Reading mutations in a minibinder against a DUF2948 protein

The target is a DUF2948 domain-containing protein from Pseudomonadota, possibly a single domain of it. All structures and outcomes here come from model predictions rather than experiments.

Target: MTFKNSVSPDPSDTSPNKEPLKLRAENPEDLTIISTFLQDALVPFIGMTHDPKTQTFSLLTHRFRWEKNPVLQAGSTLYERINALLNIHHVKNVQKKGLKDPHDPNQTLNLLCVTSEDNTIILTFSNNIQVQLSVEKMLVLLGDQNISWPTHHKPSHS

Starting binder: MSDWEVIADGFRKLAEYVENNPDEVDEDEILSIGSETSEEVEDAKTEALLSAQVFLLLLPAKAGKRDEFIEKAGEYRRRAEDKIKNN

The two are predicted to dock like this:
Amino acid sequence: MTFKNSVSPDPSDTSPNKEPLKLRAENPEDLTIISTFLQDALVPFIGMTHDPKTQTFSLLTHRFRWEKNPVLQAGSTLYERINALLNIHHVKNVQKKGLKDPHDPNQTLNLLCVTSEDNTIILTFSNNIQVQLSVEKMLVLLGDQNISWPTHHKPSHS
Amino acid sequence: MSDWEVIADGFRKLAEYVENNPDEVDEDEILSIGSETSEEVEDAKTEALLSAQVFLLLLPAKAGKRDEFIEKAGEYRRRAEDKIKNN
Repeated sequence: MTFKNSVSPDPSDTSPNKEPLKLRAENPEDLTIISTFLQDALVPFIGMTHDPKTQTFSLLTHRFRWEKNPVLQAGSTLYERINALLNIHHVKNVQKKGLKDPHDPNQTLNLLCVTSEDNTIILTFSNNIQVQLSVEKMLVLLGDQNISWPTHHKPSHS
Repeated sequence: MSDWEVIADGFRKLAEYVENNPDEVDEDEILSIGSETSEEVEDAKTEALLSAQVFLLLLPAKAGKRDEFIEKAGEYRRRAEDKIKNN
């Protein structure tokens, strides 16, 4: 899948293969775009933090670079994942639902989509897990962190 | 060698790198060790955990906090070793 939409990418990013994402969402339409780039992102539990002082909820994601063409290496197709920080601002409350072991630091969750309803941003993970964030207003930032990891695995929704 | 054994070894190497370089910590070397470790990890969720742990180690590295880096790398190593025992 090639990149078809940009929520105002930073034009100073000149990566030879694809520029790193820097996206901002202030409304549900923009959030849907961010959600598309986060499809099947892997989110280790230790990478989720809530800082009440700054009212920021952060997810350090290992997102699949859907926008980058895979390369052929030694007869195998090579895809790429990249670390991307999702920052959700103006967070008043965090509610986590469906976690079987909320204290296991080795958990990694599969993020399916990011949606909103009223003043709630909803992170939906596989296995009926959700994180619900009550917000004063929507401000969501997605930024690639210049750390990429080759992989032979393409995500599927089966 | 299980993914958890690979990860434990990766964090051993990271701690040793910092211990052996008292004057300066090179973030590119930390990322290089992390990337080499990641190439040997087969499970995608386990690889994502490794990448987050390496990313979090960059915080003390950038701040010049050698003891904090070594302590965190040791903690991540021990967590991986605990998962080996469950195999």

The 87-residue binder rests mainly on its helix 3, which lies across the target's strands. Binder A48 and A52 sit against target P44, with A48 also meeting target L42 and H62. Binder L49, Q53 and L56 gather around target I46, and binder S51 hydrogen-bonds to target N83. On the flanks, helix 2 reaches target I147 and W149, while helices 1 and 4 touch the target loop carrying P105 and N106.

Each round mutates the running best, initially this design, and is compared with it. Mutations always refer to the binder.

1. Problem: Is the A44D/K45E/E47R/F55Y variant predicted to bind the target more strongly? Solution: Yes, it appears to, and it becomes the running best. On helix 3, A44 only grazed target L42, whereas D44 forms a salt bridge with target R81 and a hydrogen bond to target T151. R47 keeps target H62 and adds W149. E45 retains its packing but loses a backbone hydrogen bond to target T108, and Y55 keeps target L60 while releasing Q145 and I147. The new charge pair plausibly helps, though no mutation is tested alone.

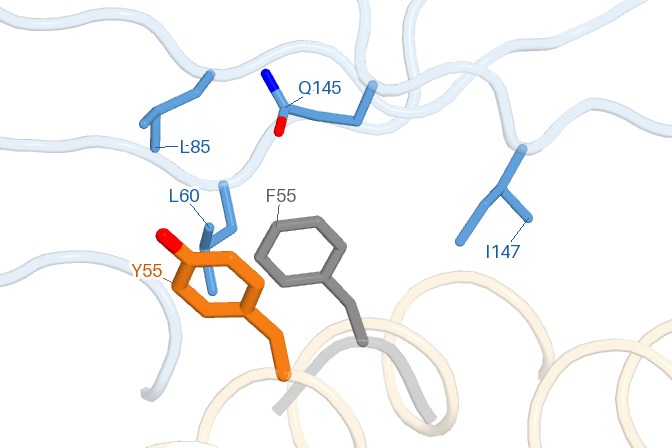
F55Y beside target L60, L85, Q145 and I147, with the old side chain gray, the new one orange and target residues blue. The close-ups each come from a single predicted structure, whose polar contacts are dashed; the text follows the consensus of the predictions, so the two can differ.

2. Problem: Would you keep the R47F/Q53P/P60I variant or drop it? Solution: Drop it; predicted binding suffers badly. No reliable placement emerges, so new contacts cannot be read. Previously R47 lay against target H62 and W149, Q53 met target I46, and binder P60 had no lasting partner. Proline at 53 may disrupt helix 3, since it cannot donate a backbone hydrogen bond.

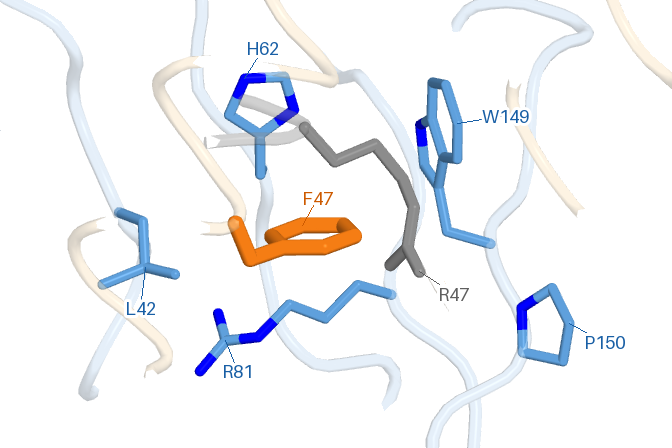
R47F near target H62, R81 and W149.

3. Problem: May I ask whether L31F/D44E/Q53L/K72Q is bad news for binding? Solution: Yes, predicted binding weakens. F31 on helix 2 sits more fully against target I147, E44 keeps target R81 and T151, L53 still meets target I46, and Q72 stays out of contact. Binder L49 loses target I46, which may matter, but the contacts identify no responsible mutation.

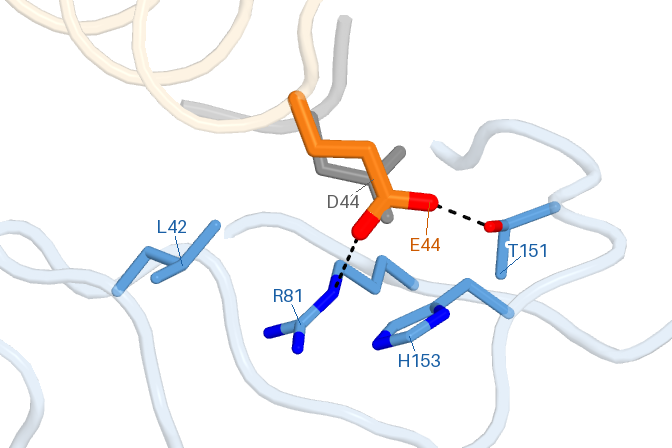
D44E near target R81, T151 and H153.

4. Problem: Would you expect R47F/A48Y/K83G to help this binder engage the target? Solution: No, it should hinder engagement severely. The complex becomes too uncertain to interpret. A48 was tucked against target L42, P44 and H62, where a tyrosine ring probably lacks room. R47 also had target partners, H62 and W149, while K83 on helix 4 merely brushed target N106.

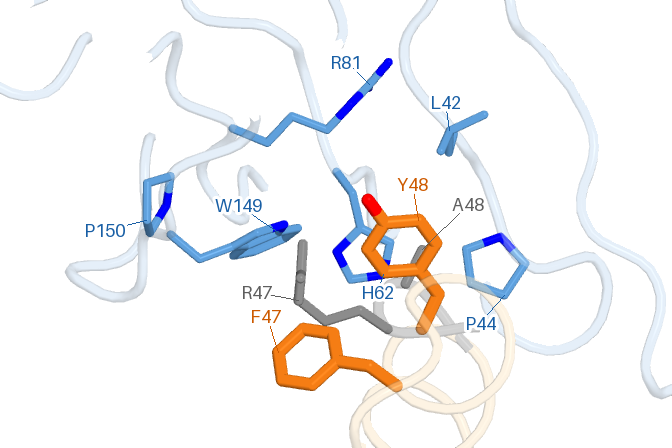
A48Y and R47F near target L42, P44, H62 and W149.

5. Problem: Estimate whether A48K/Q53E/Y55F/K83E improves, impairs or maintains binding. Solution: It likely impairs it greatly, leaving no trustworthy bound arrangement. Lysine brings length and charge to the snug site at 48, and E53 would put charge beside hydrophobic target I46. Y55F restores the original ring at the target L60 contact, and K83 was marginal. Crowding at 48 is plausible but not isolated.

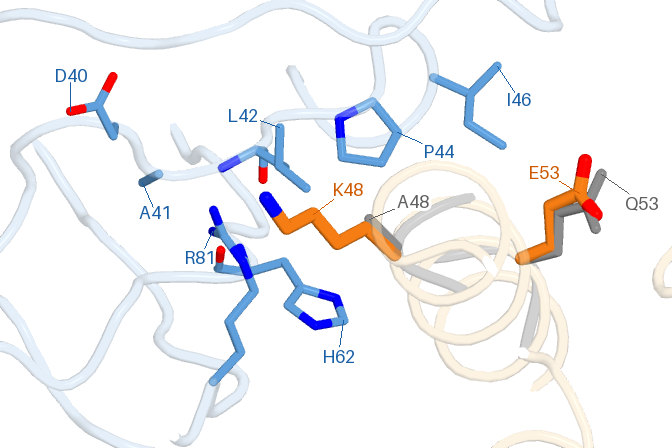
A48K and Q53E overlaid on the earlier pose, near target L42, P44, I46 and H62.

6. Problem: Is V6I/D44P/R47E something I'd regret ordering, binding-wise? Solution: Probably; predicted binding gets worse. P44 in the binder only skims target L42, giving up the bonds to target R81 and T151. E47 keeps target H62 but loses W149, and position 6 on helix 1 remains out of contact. Gains elsewhere, including a hydrogen bond from binder Y55 to target Q145, apparently fail to compensate.

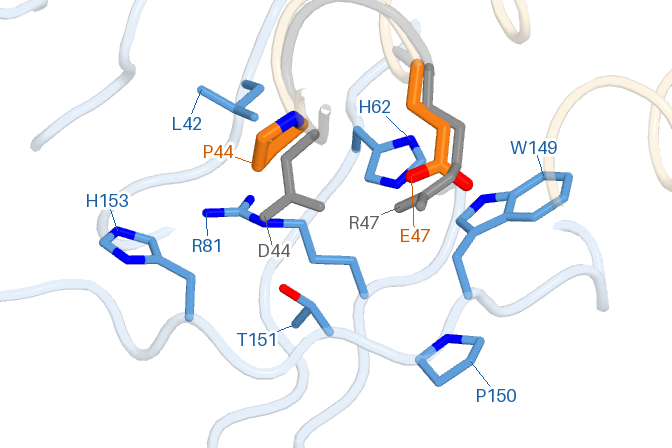
D44P and R47E near target H62, R81, W149 and T151.

7. Problem: Is the A48N variant predicted to bind more strongly? Solution: No, it appears to bind far more weakly. This mutation alone leaves the binder without a dependable position. Alanine's methyl group fitted against target L42, P44 and H62. Since even asparagine fails, and tyrosine and lysine also accompanied steep losses, limited space is the likeliest explanation.

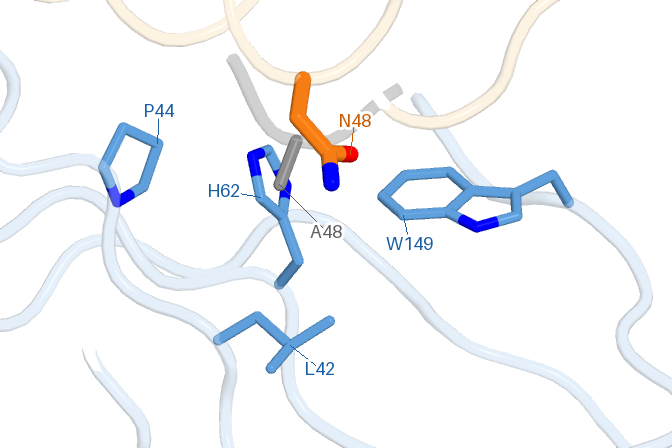
A48N beside target L42, P44 and H62.

8. Problem: Would you keep E45P/L49P/L56M/R79M or drop it? Solution: Drop it; predicted binding falls sharply, with no credible docking. The replaced residues all touched the target: E45 at L42 and T108, L49 at I46 and N106, L56 at I46, and R79 at P105. Two prolines could distort the main binding helix, although the methionines cannot be cleared.

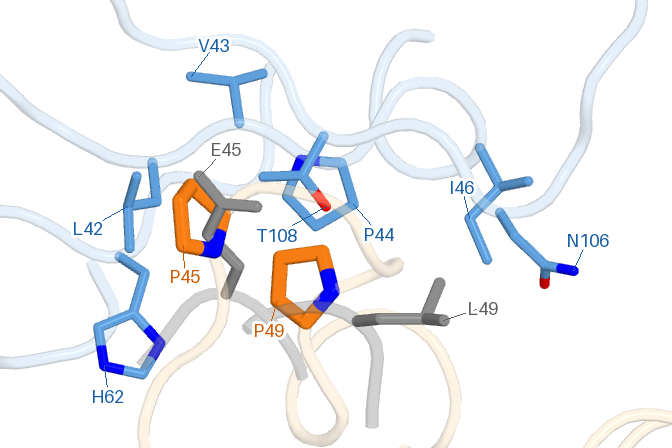
L49P and E45P overlaid on the earlier pose, near target L42, I46, N106 and T108.

9. Problem: Is R47Q/L49T/Q53R/R79M bad news for binding, if I may ask? Solution: Yes, very bad news in the prediction, which yields no convincing complex. Threonine is shorter and more polar than L49, and arginine adds charge at 53, so both may suit target I46 poorly. The arginines that met target H62, W149 and P105 also disappear, leaving the cause unresolved.

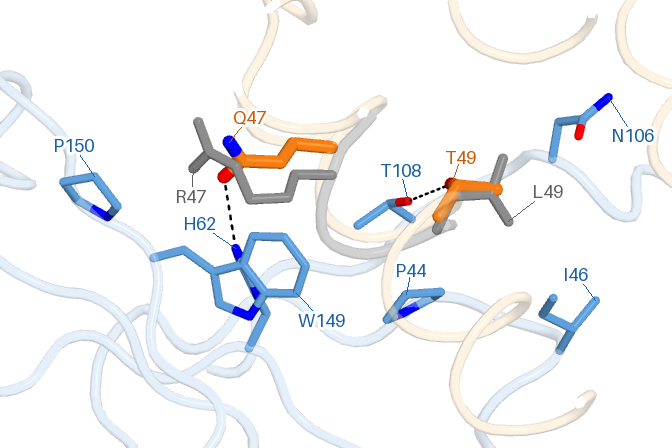
L49T and R47Q near target I46, H62, N106 and W149.

10. Problem: Would you expect A48Q/S51Y/L56V to help engagement? Solution: No, it should hinder it greatly, and the binder's placement becomes uncertain. Glutamine again enlarges position 48. Tyrosine replaces a small serine lying lightly against target H62, N83 and W149, while valine shortens the side chain that reached target I46. Crowding fits the A48N result, but all three could contribute.

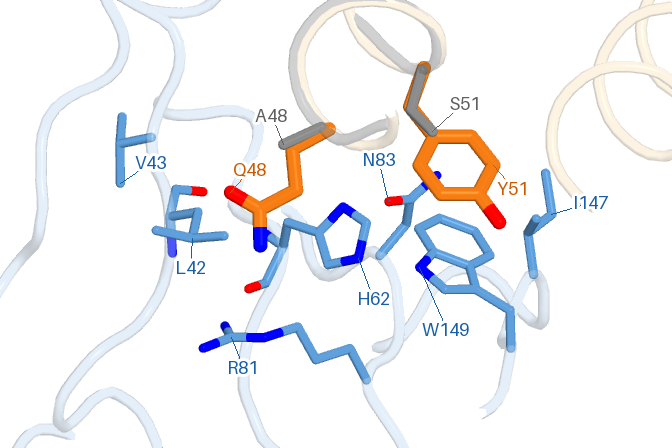
A48Q and S51Y overlaid on the earlier pose, near target L42, H62, N83 and W149.

11. Problem: Estimate whether K13E/D44E/L49F improves, impairs or maintains binding. Solution: It likely impairs it severely; no binding mode is well supported. K13 on helix 1 had no regular partner, and E44 preserved the bonds to target R81 and T151 in round 3. Suspicion therefore leans toward F49, whose rigid ring may not fit where leucine met target I46 and N106.

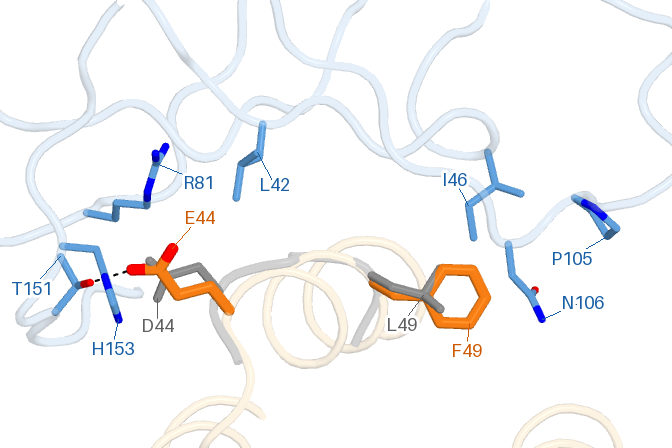
L49F and D44E near target I46, R81, N106 and T151.

12. Problem: Would I regret ordering R47F, binding-wise? Solution: Probably; predicted binding gets worse. Phenylalanine meets the same target residues as arginine, H62 and W149, so the contacts do not explain the loss. Arginine's charge or flexibility may suit these rings better. This milder decline suggests that R47F alone does not account for rounds 2 and 4.

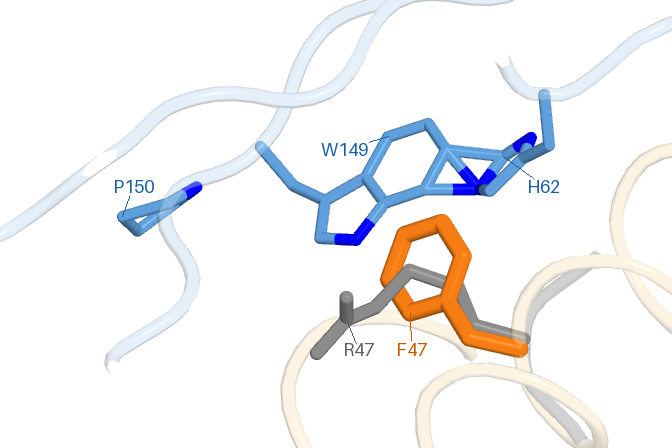
R47F beside target H62, W149 and P150.

13. Problem: Is R47F/S51L/K83D predicted to bind more strongly? Solution: No, it appears far weaker, with no secure fit. R47F alone cost less, implicating the added mutations. K83 had little contact with target N106, whereas S51 sat by target H62, N83 and W149. Leucine there, like tyrosine earlier, may be too bulky.

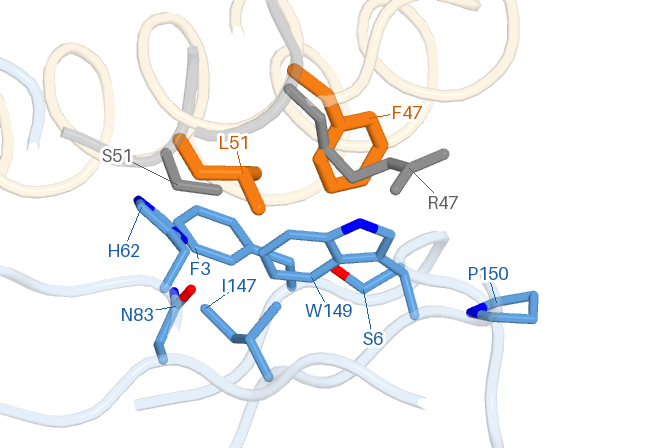
S51L and R47F near target H62, N83, I147 and W149.

14. Problem: Would you keep L56K or drop it? Solution: Keep it; predicted binding improves, making this the running best. Leucine on helix 3 rested against target I46. Lysine instead hydrogen-bonds to that residue's backbone and to target T49. Its long chain and terminal amino group apparently exploit polar partners that leucine cannot.

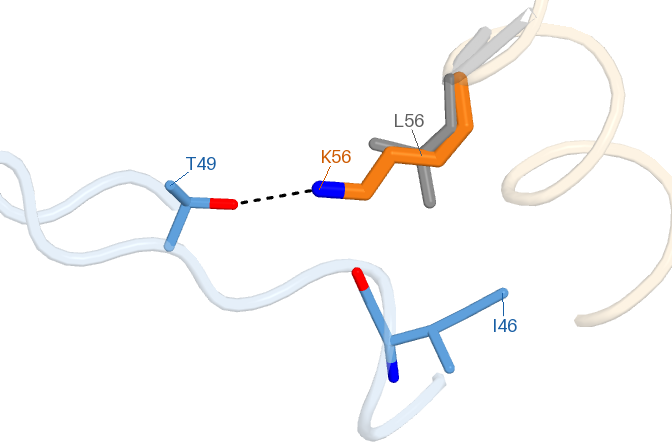
L56K beside target I46 and T49.

15. Problem: Might I ask whether S38T/L50A/V54A is bad news for binding? Solution: No, it is predicted to be good news, and the running best takes all three. T38 on helix 2 preserves serine's packing against target W149 and adds a hydrogen bond to it. Positions 50 and 54 have no persistent target contact before or after. Binder R47 gains a hydrogen bond to target H62, while K56 loses its bond to the target I46 backbone. The new bonds may help, but credit remains shared.

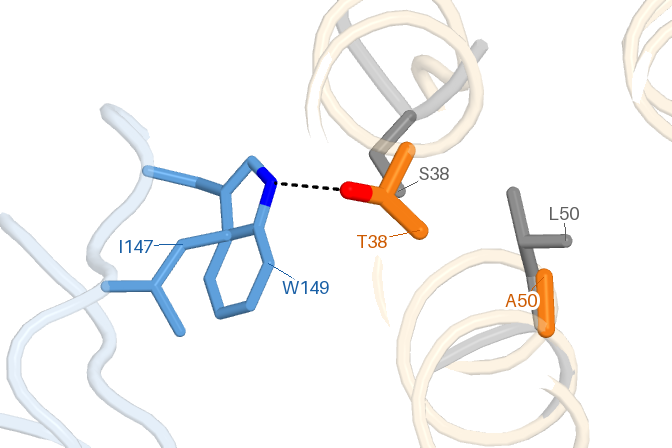
S38T and L50A with target I147 and W149.

16. Problem: Would you expect R47L/Y76E/R79I to help engagement? Solution: No, it should hinder it greatly. The binder shifts. L47 keeps target W149 but loses both packing and hydrogen bonding with H62. On helix 4, I79 trades target P105 for a glancing touch on N106, and position 76 stays out of contact. Binder T38 also loses target W149. New contacts from binder D44 and A48 seem insufficient compensation.

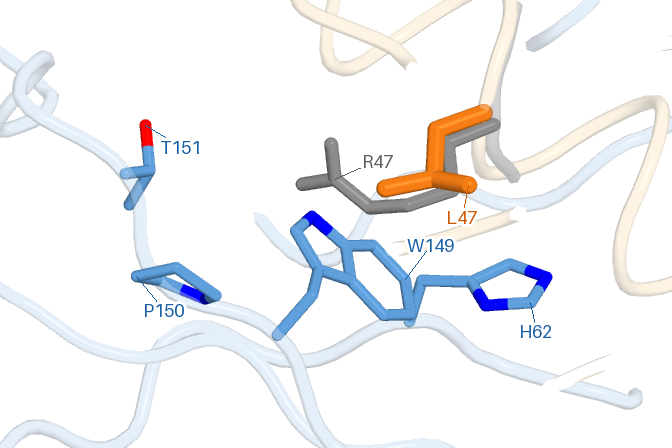
R47L near target H62, W149 and P150.

17. Problem: Estimate whether S35I/D44H/E45Y improves, impairs or maintains binding. Solution: It likely impairs it heavily, leaving the bound geometry unresolved. Histidine lacks the negative charge that paired D44 with target R81. Bulkier residues also replace E45, against target L42, and S35, which grazed target I147. Lost charge pairing and crowding are both possible causes.

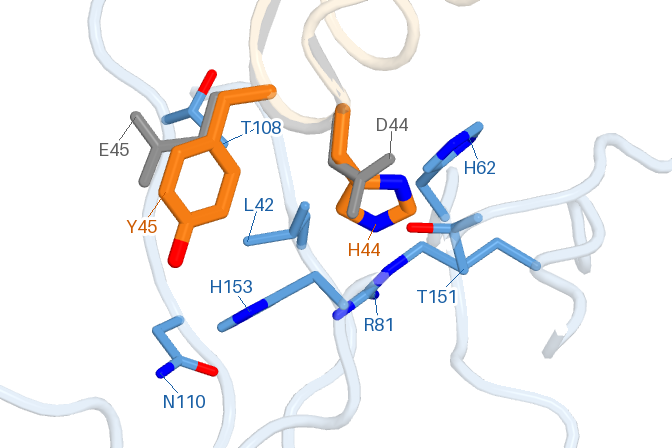
D44H and E45Y overlaid on the earlier pose, near target L42, R81, T108 and T151.

18. Problem: Would I regret ordering V41E, binding-wise? Solution: Probably; predicted binding gets much worse. Neither residue at this loop position touches the target consistently. Yet binder R47 loses target H62, and T38 loses its packing against target W149, despite gains at binder L31, A48 and K56. The effect seems indirect, perhaps through the loop between helices 2 and 3.

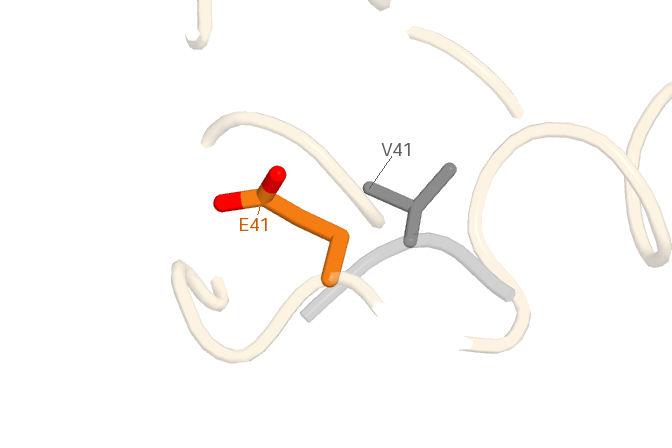
V41E, with no target residue close enough to be drawn.

The overall best is the round 15 design, carrying S38T/A44D/K45E/E47R/L50A/V54A/F55Y/L56K. It has a confidently modelled interface and is predicted to bind far better than the start.

Final binder: MSDWEVIADGFRKLAEYVENNPDEVDEDEILSIGSETTEEVEDDETRALASAQAYKLLLPAKAGKRDEFIEKAGEYRRRAEDKIKNN

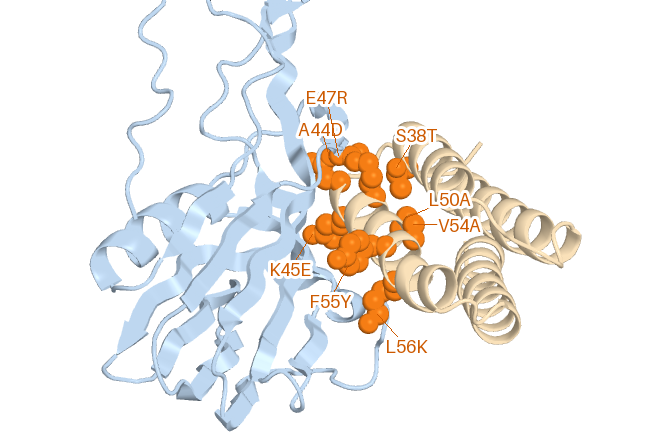
The final complex, with the target pale blue, the binder pale orange and side chains that differ from the start as orange spheres.

The predictions favor an intact helix 3 with small residues at its center. Alanine at binder 48, against target P44 and H62, has direct support. Binder A52 and S51 sit close by, the serine bonding to target N83, though 52 is never varied and 51 changes only in combinations. Binder L49 and Q53 cover target I46, with Y55 on target L60 and R79 on target P105.

Around this center, the predictions favor polar side chains with specific partners. Single mutations support arginine over phenylalanine at binder 47, facing target H62 and W149, and lysine over leucine at 56, reaching target T49. Aspartate at binder 44 for target R81 and T151, and threonine at 38 for target W149, have support only within combinations.

They disfavor enlarging binder 48 and placing glutamate at 41, even though that position lacks direct contact. With less certainty, they also argue against bulk at 51, replacing L49, removing the acid at 44, and new prolines in helix 3.